Target, an SCP domain-containing protein from Bacteroidota (possibly just one domain): MSELEKEVIYEVNLFRSDPSAYAEKYIAPLAQYYDKKILHYPGDKSIMTQEGVSALRECVRFLKNASPAPIVYPDKLLTKAANDHQKDQSKTGRTGHIGKDRSDSKARIERYGKWQVRIAENIAYGNTSARQIVIFLLIDDGVKNRGHRANLLQADFKKIGVACGTHPRYSTMCVMDFAGGMENQ

Starting design, a 67-residue minibinder: DDDAELDELIRLFREHGVPLDPAVLHAMKRNGTLSVERERLPDGSTRVTLAYTLDDNPVAVRITVPP

The two are predicted to dock like this:
């Protein structure tokens, strides 16, 4: 497991342990760096957003009332599934949840084991740190139902698999697969 | 009817500790992205899986119902 992959798992669990504190400490201060739809993320390149600062402010308001969620533990089977998709997209330059072979996250996870209760997948492109990955998935700019945020808060999840690597278009990517539980086949 | 059947599935999932948003699932059924699978397990129980896509984000949930 790479250093970035370990850092993503740590950051996800830091957020889950106290979502309100995470929002106050790491998300709310970014509001000052918006110029209309451009976010001048400190120490990194500027980012075009769809909703501007309003998505950040909605995120902070939402997280003030969010409950802590259980620790998600690294799982080898989920990591194999995440790695398949990361390597696929690293090679093809595609984005999204559907692989070159038309697999979705459910099909990829089921290659390696039996999942329990719930599964979901988050994918981040072009981020330079685990902190930025988690912050951007939580703000979930331009995503109507905030599905990436919902996955990060989902108390059903107890297991995570993370695969990070290169991407031809965005330089970097990370695939995060979540499950309520995993068993060998 | 189909809507009543989905409402019963939503109730069944809630009873097994997996709460679901009825408005979301009915919308996913109407737009054709909701699938329901039933699998009989070796011990006689039935595994029920709901899978759908919300804003291009795939989700699946699952319960096991005793015989």
């Amino acid at each position: 497991m790479s250093e970035l992959e370990k850092e993503v798992i740590y950051e996800v669990n830091l957020f889950r342990s106290d979502p309100s504190a995470y929002a106050e400490k790491y998300i709310a201060p970014l509001a000052q760096y918006y110029d209309k739809k451009i976010l001048h993320y400190p120490g990194d390149k500027s980012i075009m957003t769809q909703e501007g600062v309003s998505a950040l402010r909605e995120c902070v308001r939402f997280l003030k009332n969010a409950s802590p969620a259980p620790i998600v533990y690294p799982d080898k089977l989920l990591t194999k599934a995440a790695n398949d998709h990361q390597k696929d997209q690293s090679k093809t330059g595609r984005t999204g949840h559907i692989g070159k072979d038309r697999s979705d996250s459910k099909a990829r996870i089921e290659r390696y084991g039996k999942w329990q209760v719930r599964i979901a997948e988050n994918i981040a492109y072009g981020n330079t740190s685990a902190r930025q990955i988690v912050i951007f998935l939580l703000i979930d700019d331009g995503v109507k139902n905030r599905g990436h945020r919902a996955n990060l808060l989902q108390a059903d999840f107890k297991k995570i698999g993370v695969a990070c690597g290169t991407h031809p278009r965005y330089s970097t990517m990370c695939v995060m697969d979540f499950a309520g539980g995993m068993e060998n086949q | 009817d189909d809507d009543a059947e989905l409402d019963e599935l939503i109730r069944l999932f809630r009873e097994h500790g997996v709460p679901l948003d009825p408005a979301v699932l009915h919308a996913m059924k109407r737009n054709g992205t909701l699938s329901v699978e039933r699998e009989r397990l070796p011990d006689g129980s039935t595994r029920v899986t709901l899978a759908y896509t919300l804003d291009d984000n795939p989700v699946a949930v699952r319960i096991t119902v005793p015989p």

The binder's third strand runs alongside the target strand carrying Val117, Arg118 and Ile119, forming backbone hydrogen bonds. Target Trp115, Lys106 and Glu110 lie toward one end of the site, and loops bearing His97 and Asn145 toward the other. Every structure and binding outcome here comes from computation, not experiment. Each mutant changes one binder residue in the incumbent, the best design so far.

Arg62Lys is expected to be a weaker binder than the starting design. Both residues, on the third strand, touch target Trp115 and hydrogen-bond to the target backbone, but only arginine forms a salt bridge with Glu110. Positive charge alone seems insufficient, perhaps because lysine has less reach.

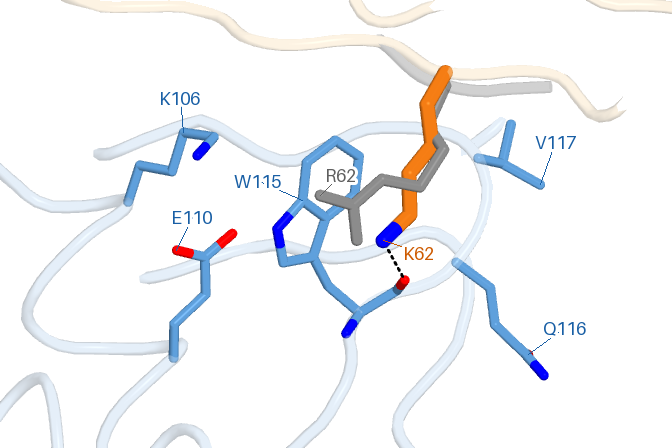
Arg62Lys, with the old side chain gray, the new one orange, and target Lys106, Glu110, Trp115, Gln116 and Val117 blue. Only one of the repeated predictions is pictured each time, with dashes for its possible hydrogen bonds; only those that persist from model to model count as bonds in the text.

Pro19Asp is expected to enhance affinity and becomes the incumbent. The loop proline only grazes target Arg118, whereas aspartate hydrogen-bonds to it through its own backbone. Removing the rigid ring may let the loop settle, and a negative charge could suit the nearby arginine.

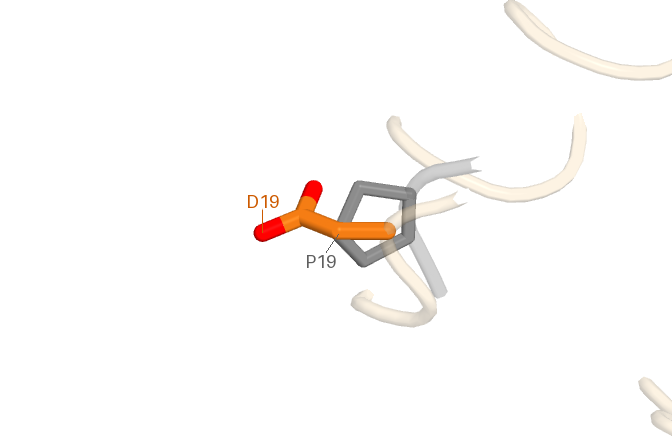
Pro19Asp, with no target residue near enough to draw.

With Asp55Ala, predicted binding is much weaker. This loop aspartate touches target Val143 and Asn145 and hydrogen-bonds to both the backbone and side chain of Asn145. Alanine still touches Asn145, but its methyl group cannot make those bonds, which probably explains the drop.

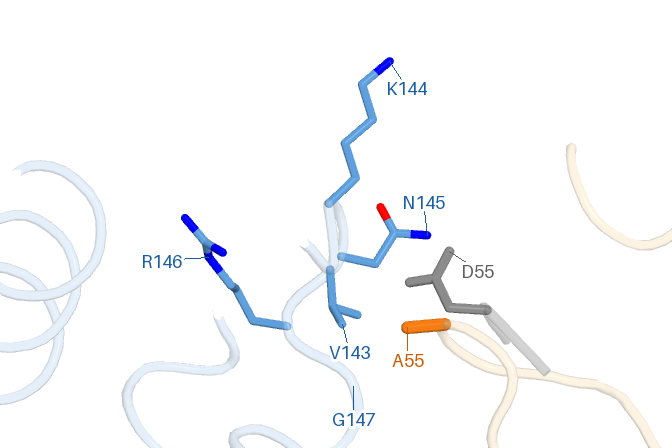
Asp55Ala beside the target loop from Val143 to Gly147.

Asp55Gln is also expected to reduce affinity sharply. Glutamine keeps the hydrogen bond to the backbone of target Asn145 but loses the side-chain bond and the close fit against Val143 and Asn145. A neutral polar group appears to be a poor substitute for the carboxylate.

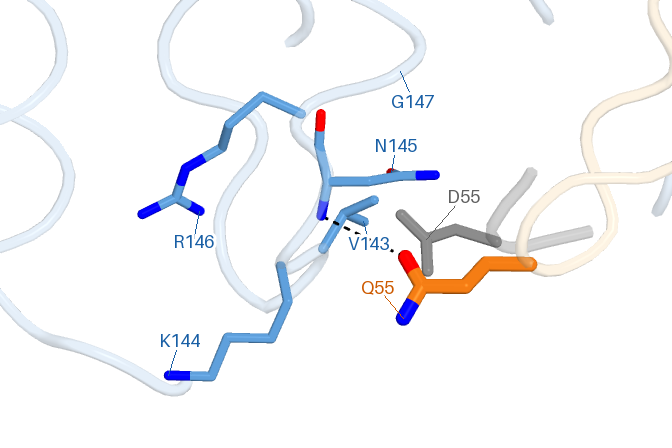
Asp55Gln with target residues Val143 through Gly147.

Met28Ala is expected to be a stronger binder and is carried forward. Neither residue at this position in the second helix makes steady contact with the target. Binder Leu54 newly touches target Gly147, suggesting an indirect adjustment, but the contacts give no clear explanation.

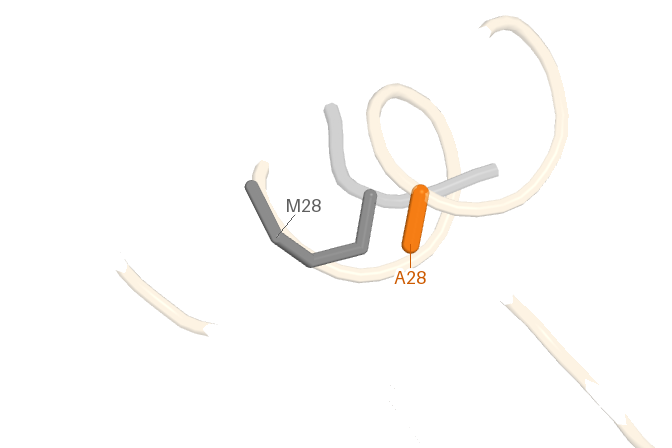
Met28Ala, with no target residue within drawing range.

Predicted binding is stronger with Pro58Glu, which joins Asp19 and Ala28 in the incumbent. Like proline, this third-strand glutamate rests against target His97, but it adds hydrogen bonds to the backbone and side chain of Ser105. The neighboring binder residues also shift: the Asp56 backbone bonds to target His97 and His148, and Asn57 meets Gly147, while Leu54 and Asp55 give up some packing. The gains apparently outweigh those losses and the proximity of the target's acidic Asp104 and Glu121.

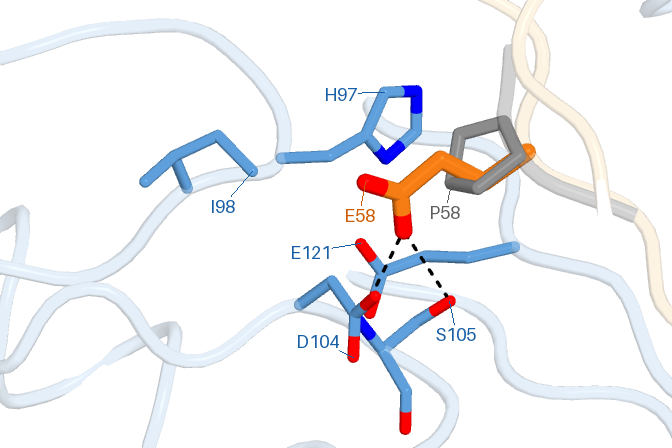
Pro58Glu among target His97, Ile98, Asp104, Ser105 and Glu121.

Arg62Trp is expected to be a much weaker binder. Tryptophan keeps the bonds to the target backbone and spreads its contact across Trp115, Gln116 and Val117, but loses the Glu110 salt bridge. The extra aromatic surface does not seem to compensate, even with a new backbone bond between binder Glu58 and target Glu121.

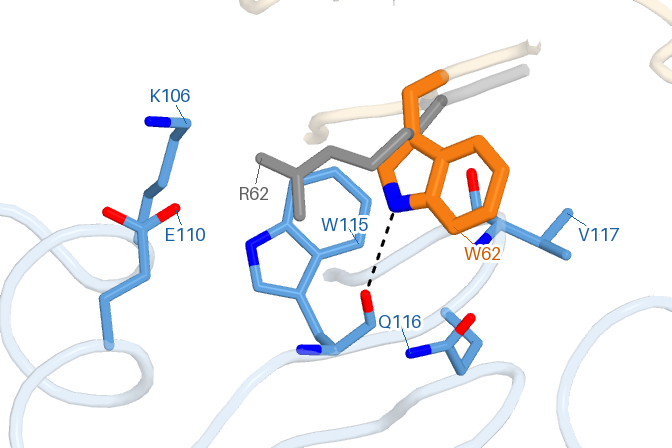
Arg62Trp with target Lys106, Glu110 and Trp115 through Val117.

Val18Pro is expected to reduce affinity. The loop valine lightly brushes target Val117, Arg118 and Asp156, while proline sits more firmly against Val117. However, the backbone bonds from binder Asp19 to Arg118 and binder Asp56 to His148 disappear, although Leu54 gains one to target Asn145. Proline may constrain the loop unfavorably.

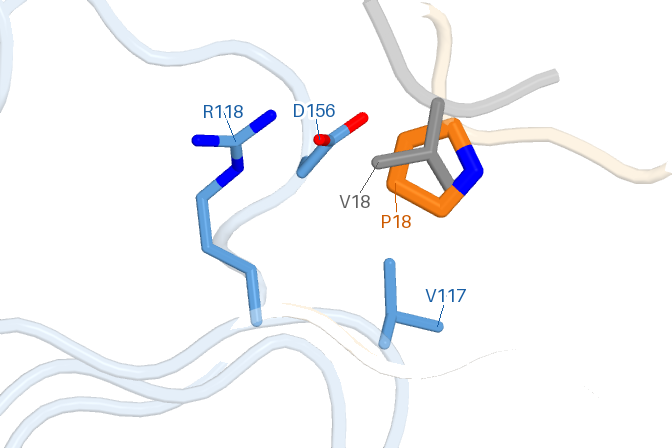
Val18Pro near target Val117, Arg118 and Asp156.

For Arg62His, predicted binding is weaker. Histidine touches target Trp115 and Val117 and hydrogen-bonds to their backbones, but makes no salt bridge with Glu110. Lysine, tryptophan and histidine all lose that bridge, making it the likeliest reason arginine is preferred.

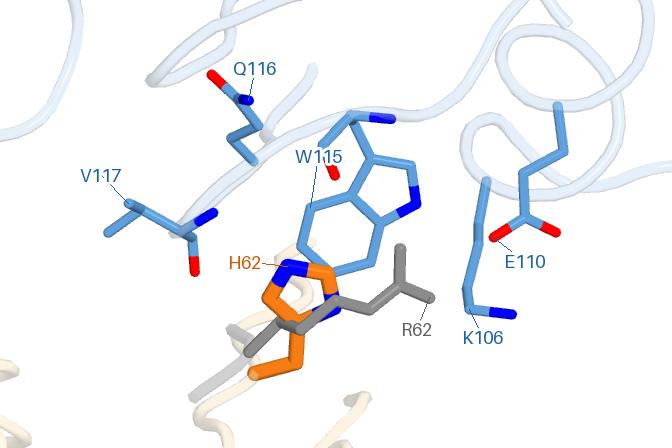
Arg62His alongside target Lys106, Glu110, Trp115, Gln116 and Val117.

Val61Gln is expected to reduce affinity greatly. Both side chains lie against target Arg118, but the mutant loses the bond between that arginine and the backbone of binder Asp19. Valine's compact, branched shape favors strands and may also hold Arg118 in place better than flexible, polar glutamine.

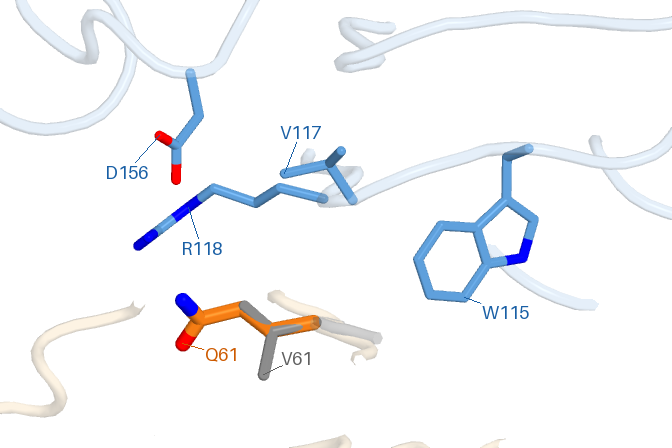
Val61Gln with target Trp115, Val117, Arg118 and Asp156.

Ala60Val is expected to be a far weaker binder. The third-strand alanine nestles against target Trp115 and Ile119 and pairs with the Ile119 backbone. Valine keeps these contacts and reaches Lys106, and the binder gains some contact around target Val143 and Asn145. Yet Trp115 loses its contact with binder Thr49 and its backbone bond to binder Arg62, suggesting that the extra bulk crowds a tight spot.

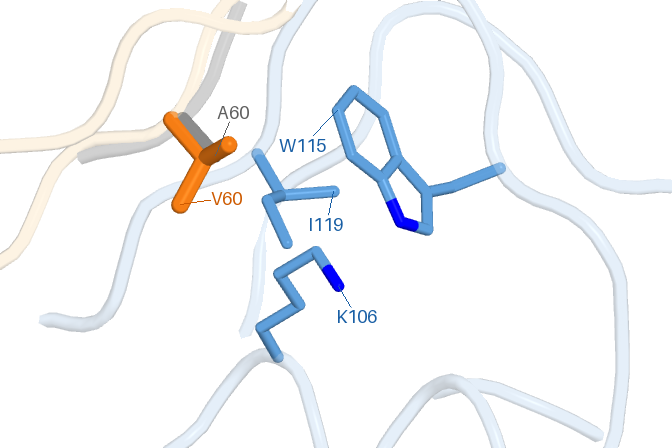
Ala60Val against target Lys106, Trp115 and Ile119.

Asp55Glu leaves predicted binding about the same, so aspartate stays. Since Pro58Glu, Asp55 has only rested against target Asn145. Glutamate touches Val143, Lys144 and Asn145 and hydrogen-bonds to the backbones of the latter two, with no clear net gain. An acidic residue may be what matters, although alanine and glutamine were tested on an earlier incumbent.

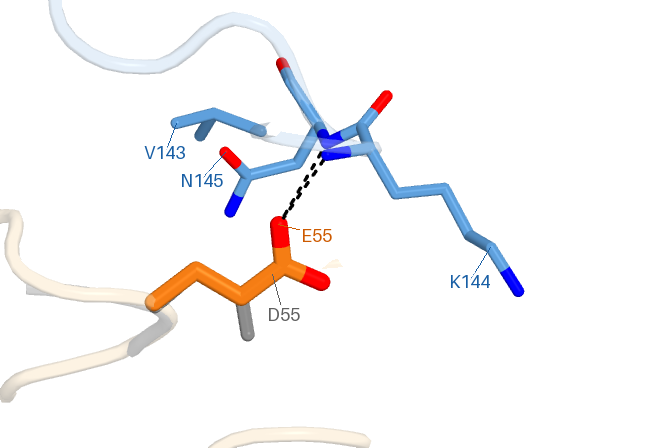
Asp55Glu beside target Val143, Lys144 and Asn145.

With Leu54Trp, predicted binding is far weaker. Leucine, on the second strand, now only skims target Asn145. Tryptophan presses against it and binder Glu58 gains contact with target Asp104, but the backbone bond from binder Asp56 to His148 is lost. The large ring may displace the adjoining binder loop.

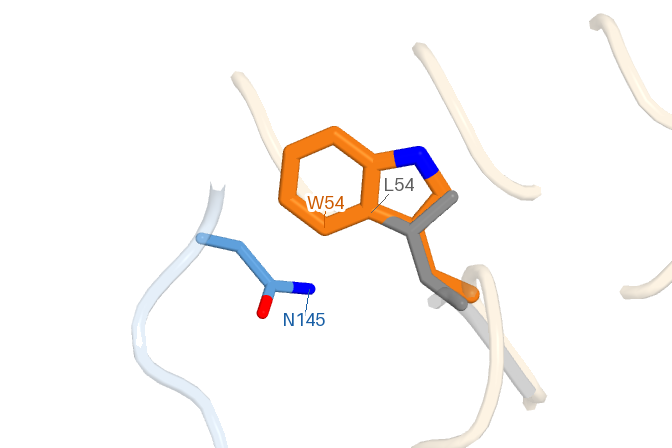
Leu54Trp next to target Asn145.

Asp19Glu is expected to leave affinity essentially unchanged and is not kept. Both residues bond to target Arg118 through their own backbone, which would explain why side-chain length matters little.

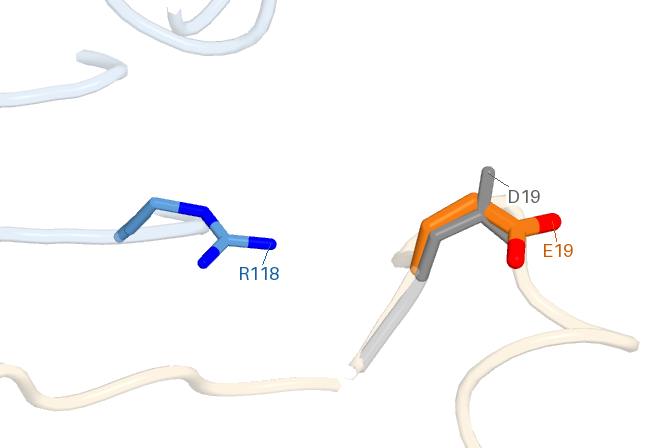
Asp19Glu with target Arg118.

Glu58Lys is expected to be a much weaker binder. Lysine replaces the like-charge pairings with a salt bridge to target Asp104, but loses the Ser105 hydrogen bonds and the His97 contact. Binder Asp56 also releases His148, and Asn57 releases Gly147 and Asn151, while Leu54 and Asp55 regain contacts around Asn145. The hydrogen-bond network seems to matter more here than matching the nearby charges.

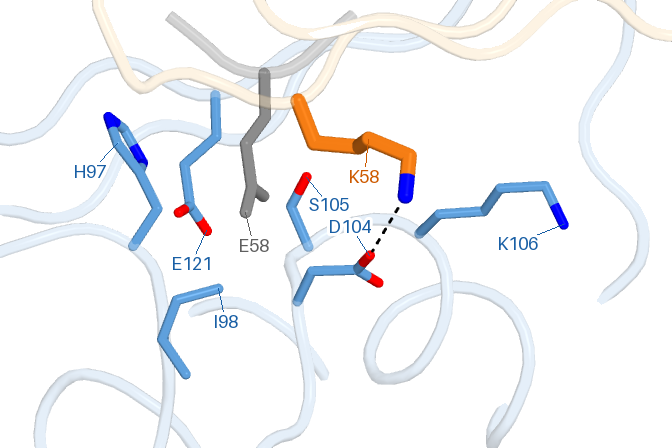
Glu58Lys amid target His97, Ile98, Asp104, Ser105, Lys106 and Glu121.

Asn57Thr is expected to reduce affinity. This third-strand asparagine touches target Gly147 and hydrogen-bonds to Asn151. Threonine keeps only the Gly147 contact, probably because its hydroxyl cannot reach as far as the amide. A new backbone bond between binder Glu58 and target Glu121 does not make up the difference.

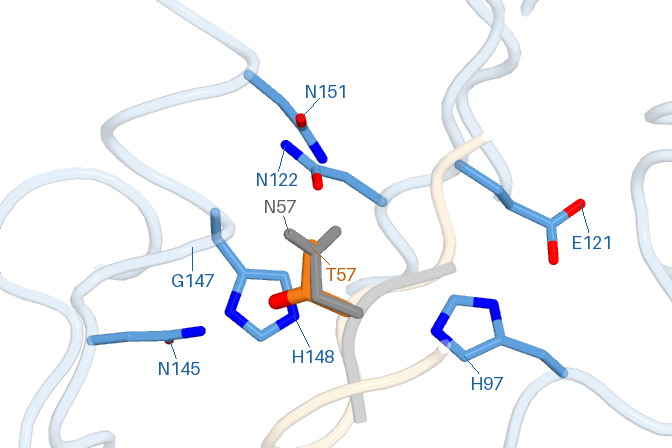
Asn57Thr with target His97, Glu121, Asn122, Asn145, Gly147, His148 and Asn151.

The best design overall combines Pro19Asp, Met28Ala and Pro58Glu. It has a confidently modelled interface and is expected to be a much stronger binder than the start.

Final design: DDDAELDELIRLFREHGVDLDPAVLHAAKRNGTLSVERERLPDGSTRVTLAYTLDDNEVAVRITVPP

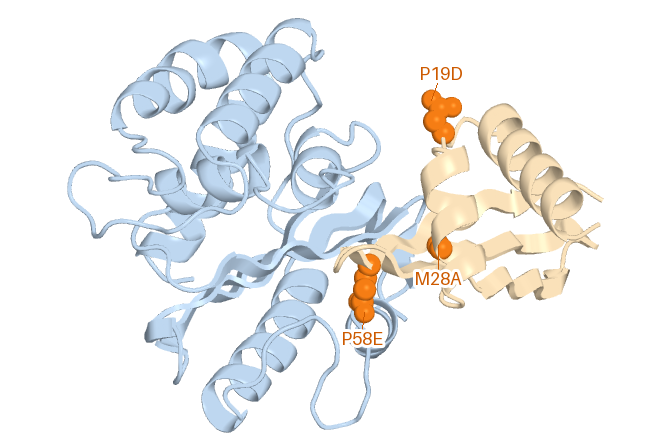
The final complex, with the target pale blue, the binder pale orange and the changed side chains as orange spheres.

For this target, the predictions favor a binder strand paired with target Val117 and Ile119, with binder positions 55 to 62 carrying most of the interface. They favor arginine at 62 to reach Glu110, a small alanine at 60 against Trp115 and Ile119, and valine at 61 against Arg118. Glutamate at 58 and asparagine at 57 supply hydrogen bonds to Ser105 and Asn151, supported by the backbone of binder Asp56. Either acidic residue suits position 55, beside target Asn145, and position 19, beside Arg118. Alanine is preferred to methionine at 28, for unclear reasons.

The predictions argue against extra bulk at 54 or 60, proline at 18, 19 or 58, glutamine at 61, and alanine or glutamine at 55. They also disfavor trading the existing polar contacts for more packing at 62 or for a salt bridge at 58.